# Tuning a minibinder against a Pedobacter GLPGLI family protein

The starting design is an 82-residue minibinder that lays its third β-strand alongside a strand of its target, a GLPGLI family protein from Pedobacter. The effects on binding described here come from computation rather than experiment, as do the structures.

Target sequence: MKKLMLPLLLFLLHASLFGQDMKKTTVAQHYKTSSFDVAIFPKESLDMIPGTRFTPTKEEVLIAENLLATQLKKMNTHLENQHNSPVIHKNLKKYQRQYFGYFDSKGHKILFINSFWKDEVYADWLDGRIMVLDGGSYYWQICIDLNSRKLFDFYINGIG

Starting binder sequence: MERFREVEREVRELVRELRRHGVRVRIEAIRVRDKVGYDLELSYRDYRSRIYILGSPGLRLEAPEKLAEILREALEAVEAEQ

Predicted starting complex, target first:
């Protein structure tokens, strides 16, 4: 059952016929602490992430950030694409991250995390996904399975 | 240059197909610092997606090819909902 968005879409179409302010439904919630600076995208954002969507909670983000801080190093032992750019697990606070939630085929809650270097890369990162095609470890992505508490699909951009 | 023209034609067709299905598509060529690419906005009913596709200027086909890939995936998603 890969397409469970139709009932939600039909419900939202019905609500929009009542004159709702539609431009706020896709803007991310900014959640910043001394440890991280993240954007939480709502389930209504269209994207290329498969599966039924959910909006990550702040509690789920806290779980994910702790898993990054404690477990990413063991996935990053080869320092792929990090020879002339930051070592990711040593510089987590210097990145901003965009969070998108979806359910996998087993019903597990998955967080897709899109991360990029904090240095004023994009003013509109709360309004749209940042997709840079090169740049090495200044840009990376990872998934977190909230049910199993495991990281997977760690990808670091190519140098170009 | 034939490859670039092929991608350009594909993007135009994908945009036309998306619009036929009721998707609003806005594509703007942009430069952000040392990178170039596209500011893409897709809207369908109350859903909106905005994606900034960026890459080095020397990678002349990467951003257009990624744009086409994203539009293909969007079209597949919209078609599956109908």
């Amino acid at each position: 059952m890969k397409k469970l968005m139709l009932p939600l879409l039909l419900f939202l179409l019905h609500a929009s016929l009542f004159g709702q302010d539609m431009k706020k439904t896709t803007v991310a919630q900014h959640y910043k602490t001394s440890s991280f600076d993240v954007a939480i995208f709502p389930k209504e954002s269209l994207d290329m992430i498969p599966g039924t969507r959910f909006t990550p909670t702040k509690e789920e983000v806290l779980i994910a950030e702790n898993l990054l801080a404690t477990q990413l190093k063991k996935m990053n032992t080869h320092l792929e694409n990090q020879h002339n750019s930051p070592v990711i697990h040593k510089n987590l606070k210097k990145y901003q991250r965009q969070y998108f939630g979806y359910f996998d085929s087993k019903g597990h809650k998955i967080l897709f995390i899109n991360s990029f270097w904090k240095d004023e890369v994009y003013a509109d990162w709360l309004d749209g996904r940042i997709m840079v095609l090169d740049g090495g470890s200044y840009y990376w992505q990872i998934c977190i399975d909230l049910n199993s508490r495991k990281l997977f699909d760690f990808y670091i951009n190519g140098i170009g | 240059m034939e490859r670039f023209r092929e991608v350009e034609r594909e993007v135009r067709e994908l945009v036309r197909e998306l619009r036929r299905h009721g998707v609003r598509v806005r594509i703007e060529a942009i430069r952000v610092r040392d990178k170039v690419g596209y500011d893409l906005e897709l809207s369908y009913r109350d859903y909106r997606s905005r994606i900034y596709i960026l890459g080095s200027p020397g990678l002349r086909l990467e951003a257009p090819e990624k744009l086409a890939e994203i539009l293909r995936e969007a079209l597949e998603a919209v078609e599956a909902e109908q």

The binder's Arg50, Tyr52 and Leu54 form backbone hydrogen bonds with the target's Arg129, Met131 and Leu133. On one side of this pairing, the binder's second helix covers the target's Met48, Met131 and Leu133. On the other, binder side chains meet a target loop containing Tyr122, Asp124 and Asp127. Each variant is compared with the parent sequence, meaning the best design so far.

## The start of the pairing strand

R48L replaces the binder's Arg48, which rests against the target's Thr26 and forms a salt bridge with Asp127. The variant is predicted to bind more weakly. No reliable pose emerges, so its contacts are unknown, though leucine cannot supply the charge that paired with the aspartate.

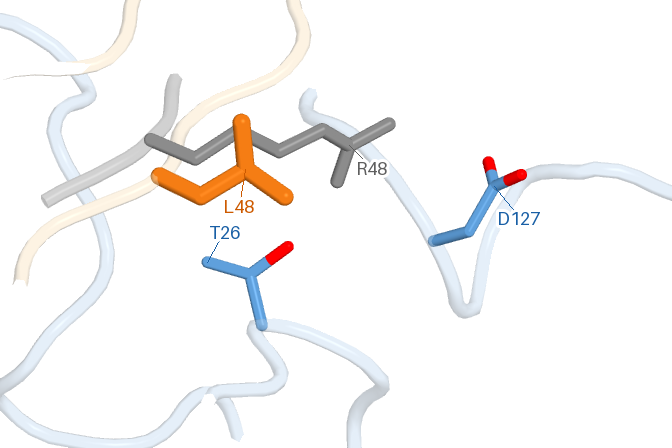
The R48L mutation near the target's Thr26 and Asp127, with the old side chain in gray, the new one in orange and target residues in blue. Throughout, dashed lines are the polar contacts of just the one model drawn; the description keeps to bonds found in a majority of the models.

## The second helix

Lys66 on the binder's helix lies across the target's Met131 and Leu133, and K66I makes it a shorter, branched hydrocarbon. The variant ranks about level with the parent sequence. Ile66 keeps Leu133 but misses Met131. Elsewhere, the binder's Arg33 gains contact with target Tyr122 while its Glu73 leaves target Met48, so gains and losses may cancel.

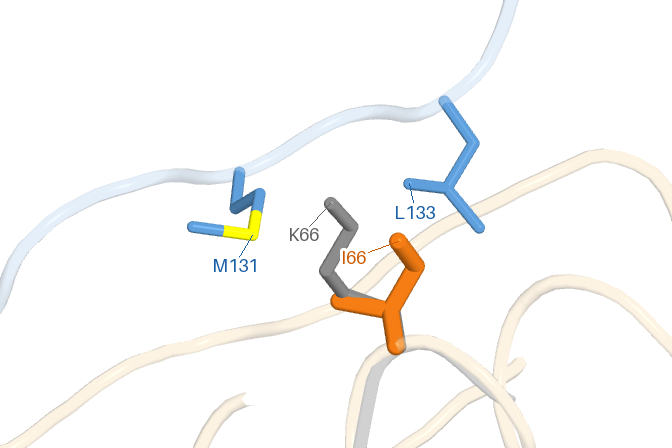
Position 66 in K66I, beside the target's Met131 and Leu133.

A63M lengthens the binder's Ala63, which only grazes the target's Leu133. This mutation is predicted to strengthen binding greatly, and the variant becomes the parent sequence. Met63 settles against Leu133, probably burying hydrophobic surface that alanine cannot reach. Farther away, the binder's Arg33 engages target Tyr122, and its Lys35 trades a salt bridge with Asp134 for a hydrogen bond to the backbone of Glu120.

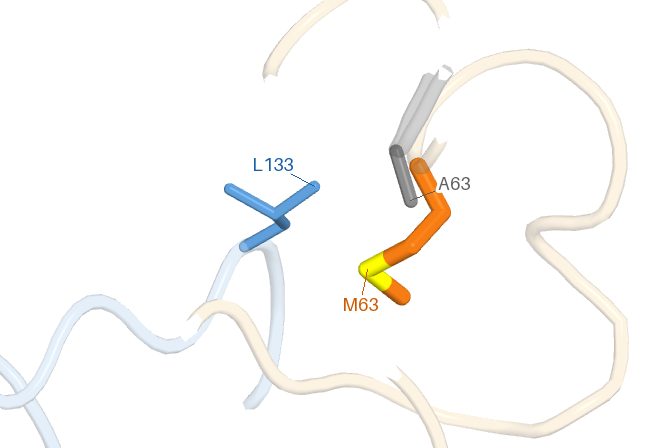
The A63M mutation and the target's Leu133.

K66R returns to the binder lysine that covers the target's Met131 and Leu133, this time keeping the charge. The predicted effect is negative. Arg66 touches both residues, but the binder shifts and its Ile53 loses contact with Leu133. Since isoleucine is tolerated here, arginine's bulky tip may be the difficulty.

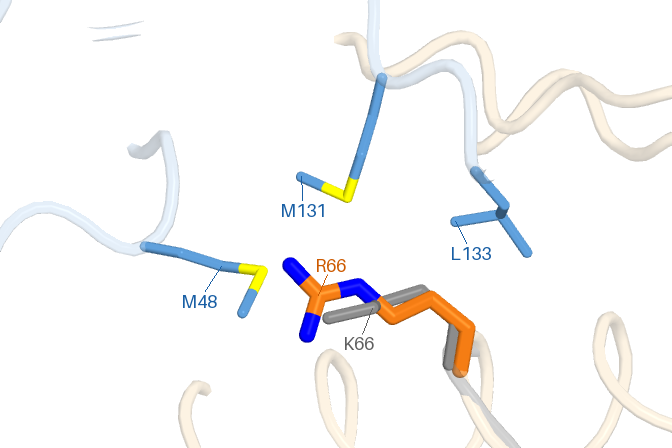
K66R with the target's Met48, Met131 and Leu133.

## The pairing strand and its flanking loops

In the parent sequence, the binder's Leu54 holds the target's Met131 and Leu133 through backbone hydrogen bonds. L54Y gives it an aromatic ring, and the variant ranks far lower. Tyr54 keeps those bonds and adds contact with the target's Ile130 and Val132, but the pose moves. The binder's Arg33 and Lys35 lose their hydrogen bonds to Tyr122 and Glu120, suggesting that the ring fits only at its neighbors' expense.

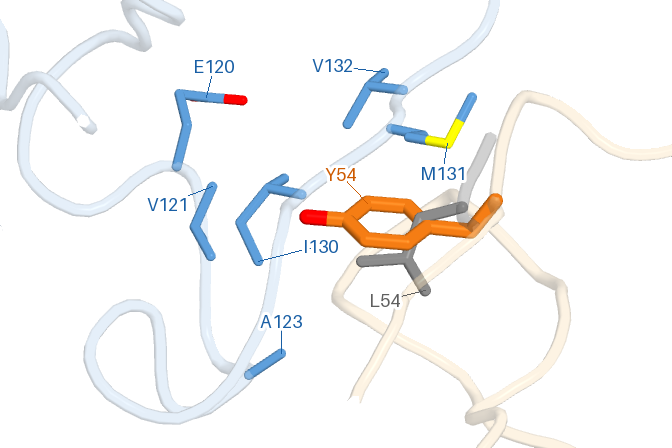
L54Y among the target's Glu120, Val121, Ala123, Ile130, Met131 and Val132.

The binder's Arg50 lies against the target's Asp127 and Gly128, forms a salt bridge with Asp127, and pairs with the backbone of Arg129. Shortening it with R50T is predicted to destabilize the complex severely. Thr50 retains only the backbone bond. The binder also shifts, and its residues 48 and 49 lose hydrogen bonds to the target loop running from Glu44 to Asp47. Threonine apparently lacks the reach and charge to hold Asp127.

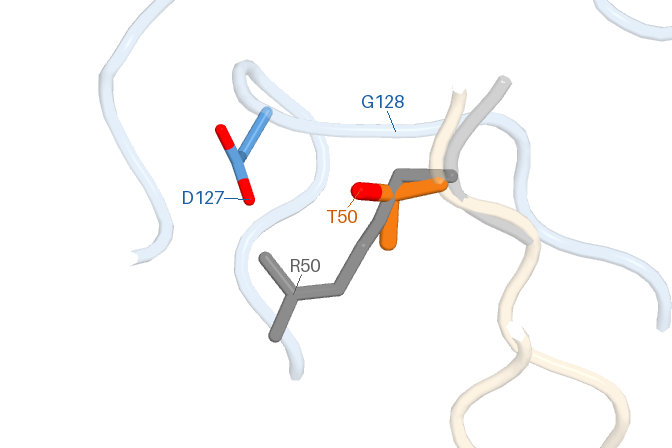
The R50T mutation opposite the target's Asp127 and Gly128.

R50Q swaps the same arginine, the partner of target Asp127, for a neutral polar side chain longer than threonine. The variant is predicted to bind much more weakly. Its pose is too uncertain to describe, but the result suggests that polarity cannot substitute for the salt bridge.

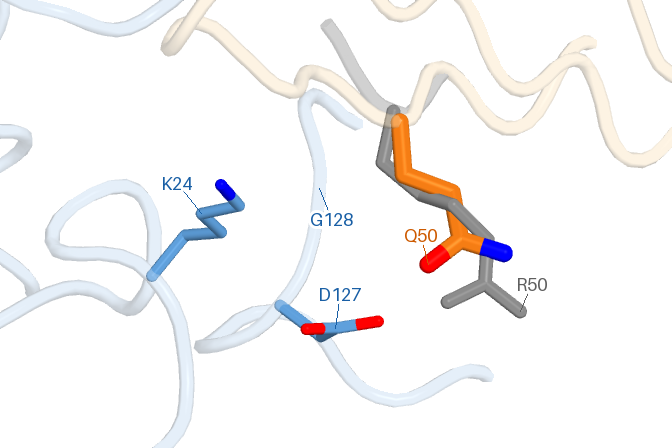
R50Q with the target's Lys24, Asp127 and Gly128.

In the loop after the strand, the binder's Leu59 leans on the target's Asp134, and L59K places a positive charge there. The predicted effect is strongly negative. Lys59 touches Asp134 and Gly160 without forming a salt bridge, the pose shifts, and the binder's Ser49 loses its hydrogen bond to target Asp47. Leucine's hydrophobic shape probably suits this spot better, despite the nearby acid.

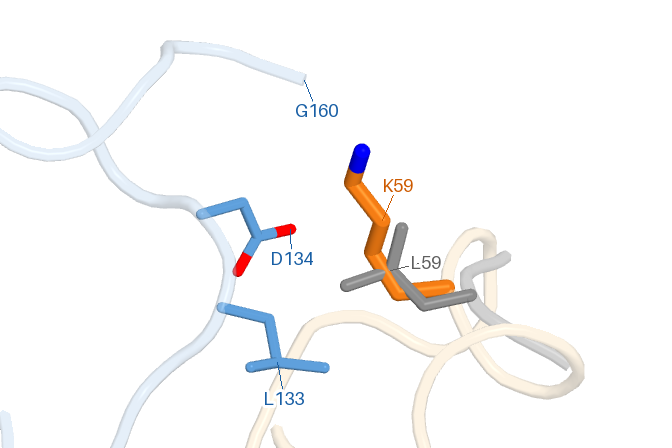
L59K beside the target's Leu133, Asp134 and Gly160.

L54K puts a lysine at the binder position whose backbone pairs with the target's Met131 and Leu133. This variant ranks far below the parent sequence. The pairing survives, but the binder moves, and its Lys35 abandons the target's Glu120 and Tyr139 for Asp134. Tyrosine causes a similar rearrangement, so a compact nonpolar side chain at position 54 may help keep Lys35 in place.

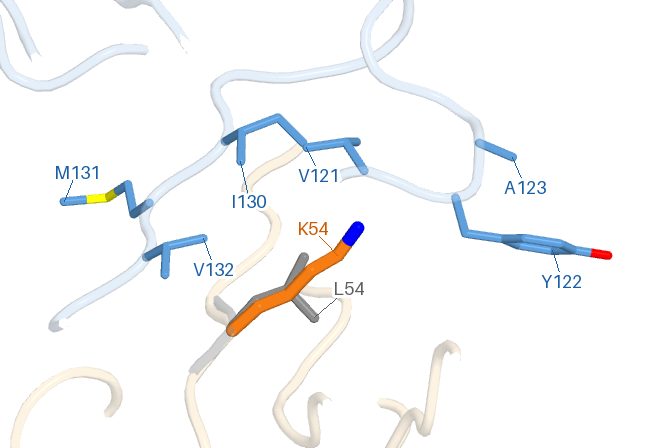
L54K amid the target's Val121, Tyr122, Ala123, Ile130, Met131 and Val132.

I53V trims one carbon from the binder's Ile53, which touches the target's Leu133. The mutation is predicted to weaken binding. Val53 still reaches Leu133, though in a shifted pose, and perhaps fills the space less snugly.

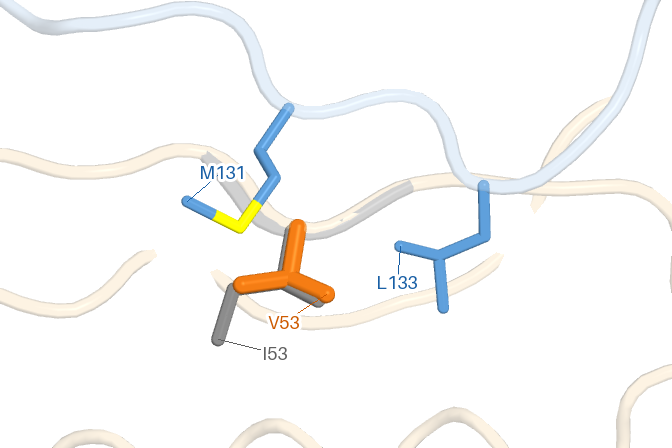
The I53V mutation near the target's Met131 and Leu133.

Just before the strand, the binder's Asp46 merely brushes the target's Glu44. D46H removes its negative charge, and predicted binding is essentially unchanged. His46 makes equally little contact, so the position is probably too peripheral for this swap to matter.

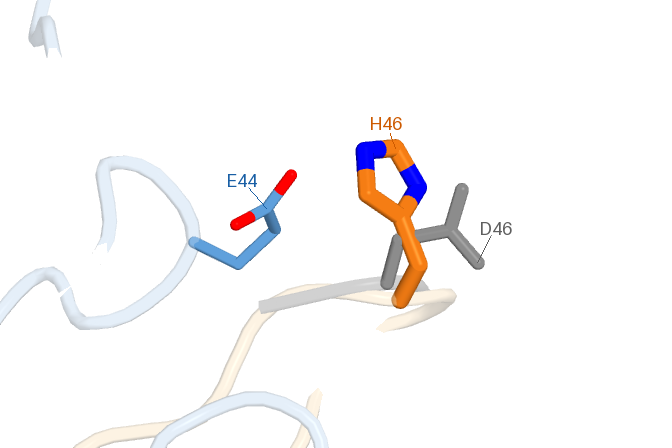
D46H next to the target's Glu44.

R50E reverses the charge of the binder arginine that contacts the target's Asp127 and Gly128. The variant is predicted to bind far more weakly. In a displaced pose, Glu50 keeps only the backbone bond to Arg129. Repulsion from Asp127 may contribute, but neutral replacements also fare badly, which points to the missing arginine contacts as the shared cause.

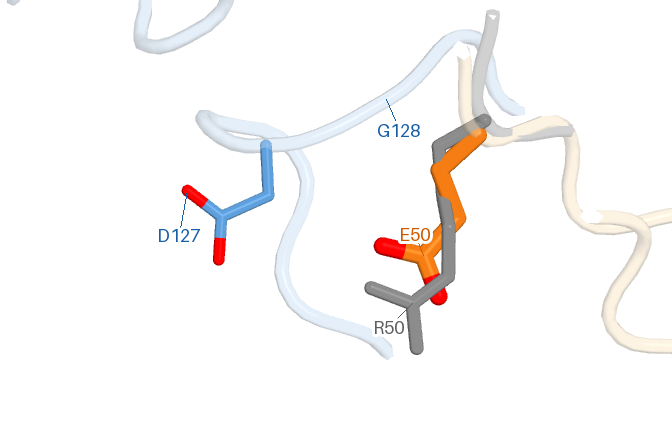
R50E facing the target's Asp127 and Gly128.

The binder's Ser49 hydrogen-bonds to the backbone of the target's Leu46 and Asp47, and S49G removes its side chain. The mutation is predicted to stabilize the complex and joins A63M in the parent sequence. Gly49 only skims the target's Thr26 and Leu46. However, the binder's Leu42 now meets Leu46 and its Ala74 meets Met48, while its Lys66 lets go of Met131. Removing the serine may let these hydrophobic surfaces close together, outweighing the lost hydrogen bonds.

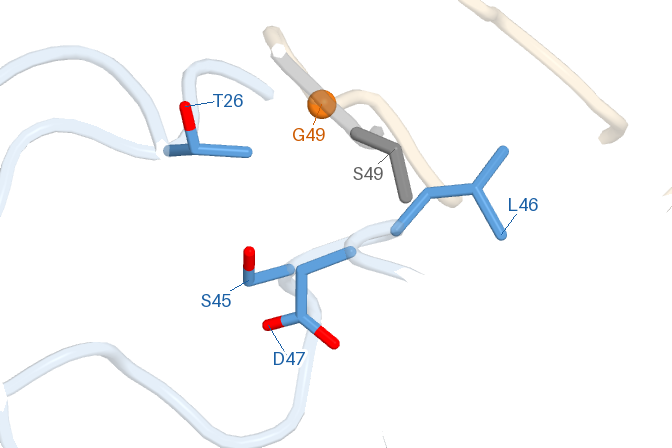
S49G with the target's Thr26, Ser45, Leu46 and Asp47.

G58S adds a side chain to the binder's Gly58, a loop residue with no consistent target contact. The variant ranks much lower. Ser58 makes no lasting contact either. The binder's Lys35 loses its hydrogen bond to the Glu120 backbone, although it and Arg48 gain contacts with the target's Tyr139 and Thr26, respectively. These changes do not clearly explain the drop; the loop may need a backbone shape that glycine adopts more easily.

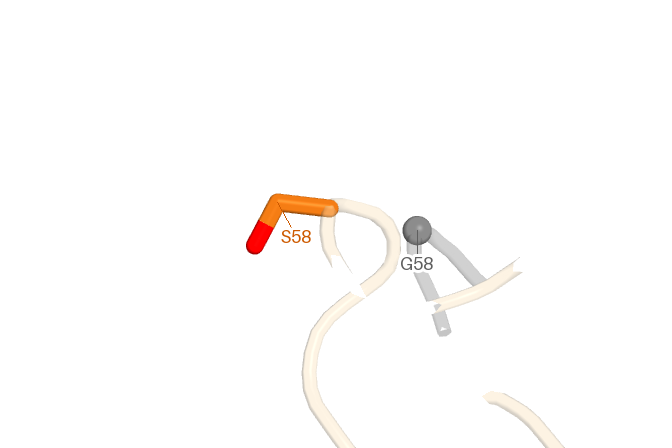
The G58S mutation, with no target residue near enough to draw.

The binder's Tyr52 spreads over the target's Ala123, Asp124, Gly128 and Ile130 while pairing with the backbone of Arg129 and Met131. Y52R exchanges its ring for a positive charge and is predicted to weaken binding sharply. Arg52 keeps the pairing and the Ile130 contact and gains a salt bridge with Asp124, but loses Ala123 and Gly128. The binder's Lys35 again leaves Glu120 for Asp134. The new salt bridge seems a poor replacement for the ring's broad coverage.

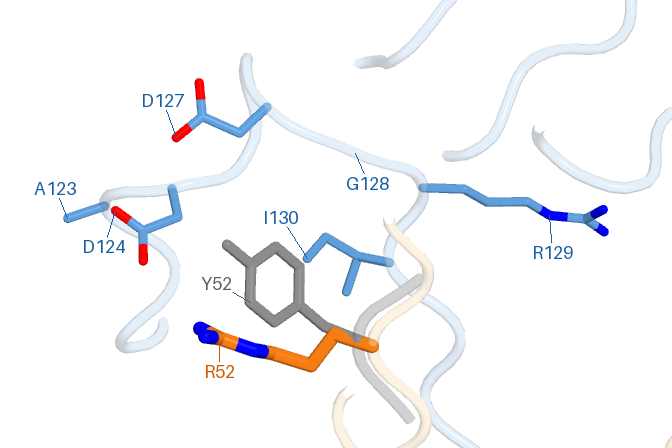
Y52R against the target's Ala123, Asp124, Asp127, Gly128, Arg129 and Ile130.

## The whole interface

The best design carries A63M and S49G. It ranks far above the starting design, and its interface is predicted with confidence.

Final binder sequence: MERFREVEREVRELVRELRRHGVRVRIEAIRVRDKVGYDLELSYRDYRGRIYILGSPGLRLEMPEKLAEILREALEAVEAEQ

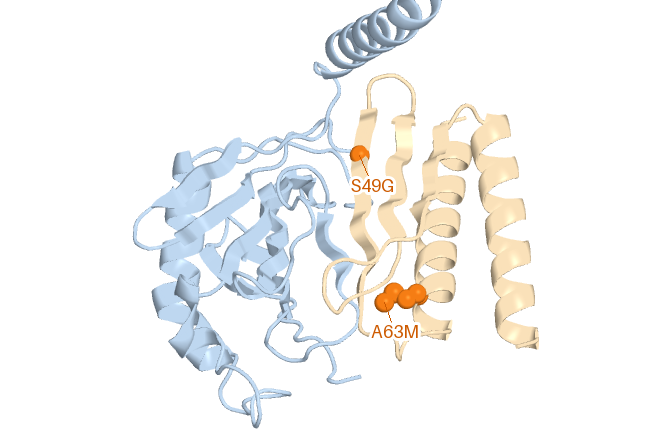
The final complex, with the target in pale blue, the binder in pale orange and the positions changed by A63M and S49G as orange spheres.

The predictions favor a binder strand paired with the target's Arg129, Met131 and Leu133. Along it, they prefer arginine at 50 for target Asp127, tyrosine at 52 to cover Ala123, Gly128 and Ile130, and leucine at 54. Arg48 also appears worth keeping.

The target's hydrophobic surface appears to reward close packing. The binder's Met63, Ile53 and Leu59 surround Leu133, its Ile70 and Ala74 cover Met48, and glycine at 49 seems to let its Leu42 reach Leu46. Binder position 46 tolerates histidine, and position 66 tolerates isoleucine but is less suited to arginine.

The predictions argue against replacing the binder's Gly58 with serine, shortening Ile53, or putting tyrosine or lysine at 54. They also disfavor trading the packing at 52 or 59 for a positive charge, even with a target aspartate close by.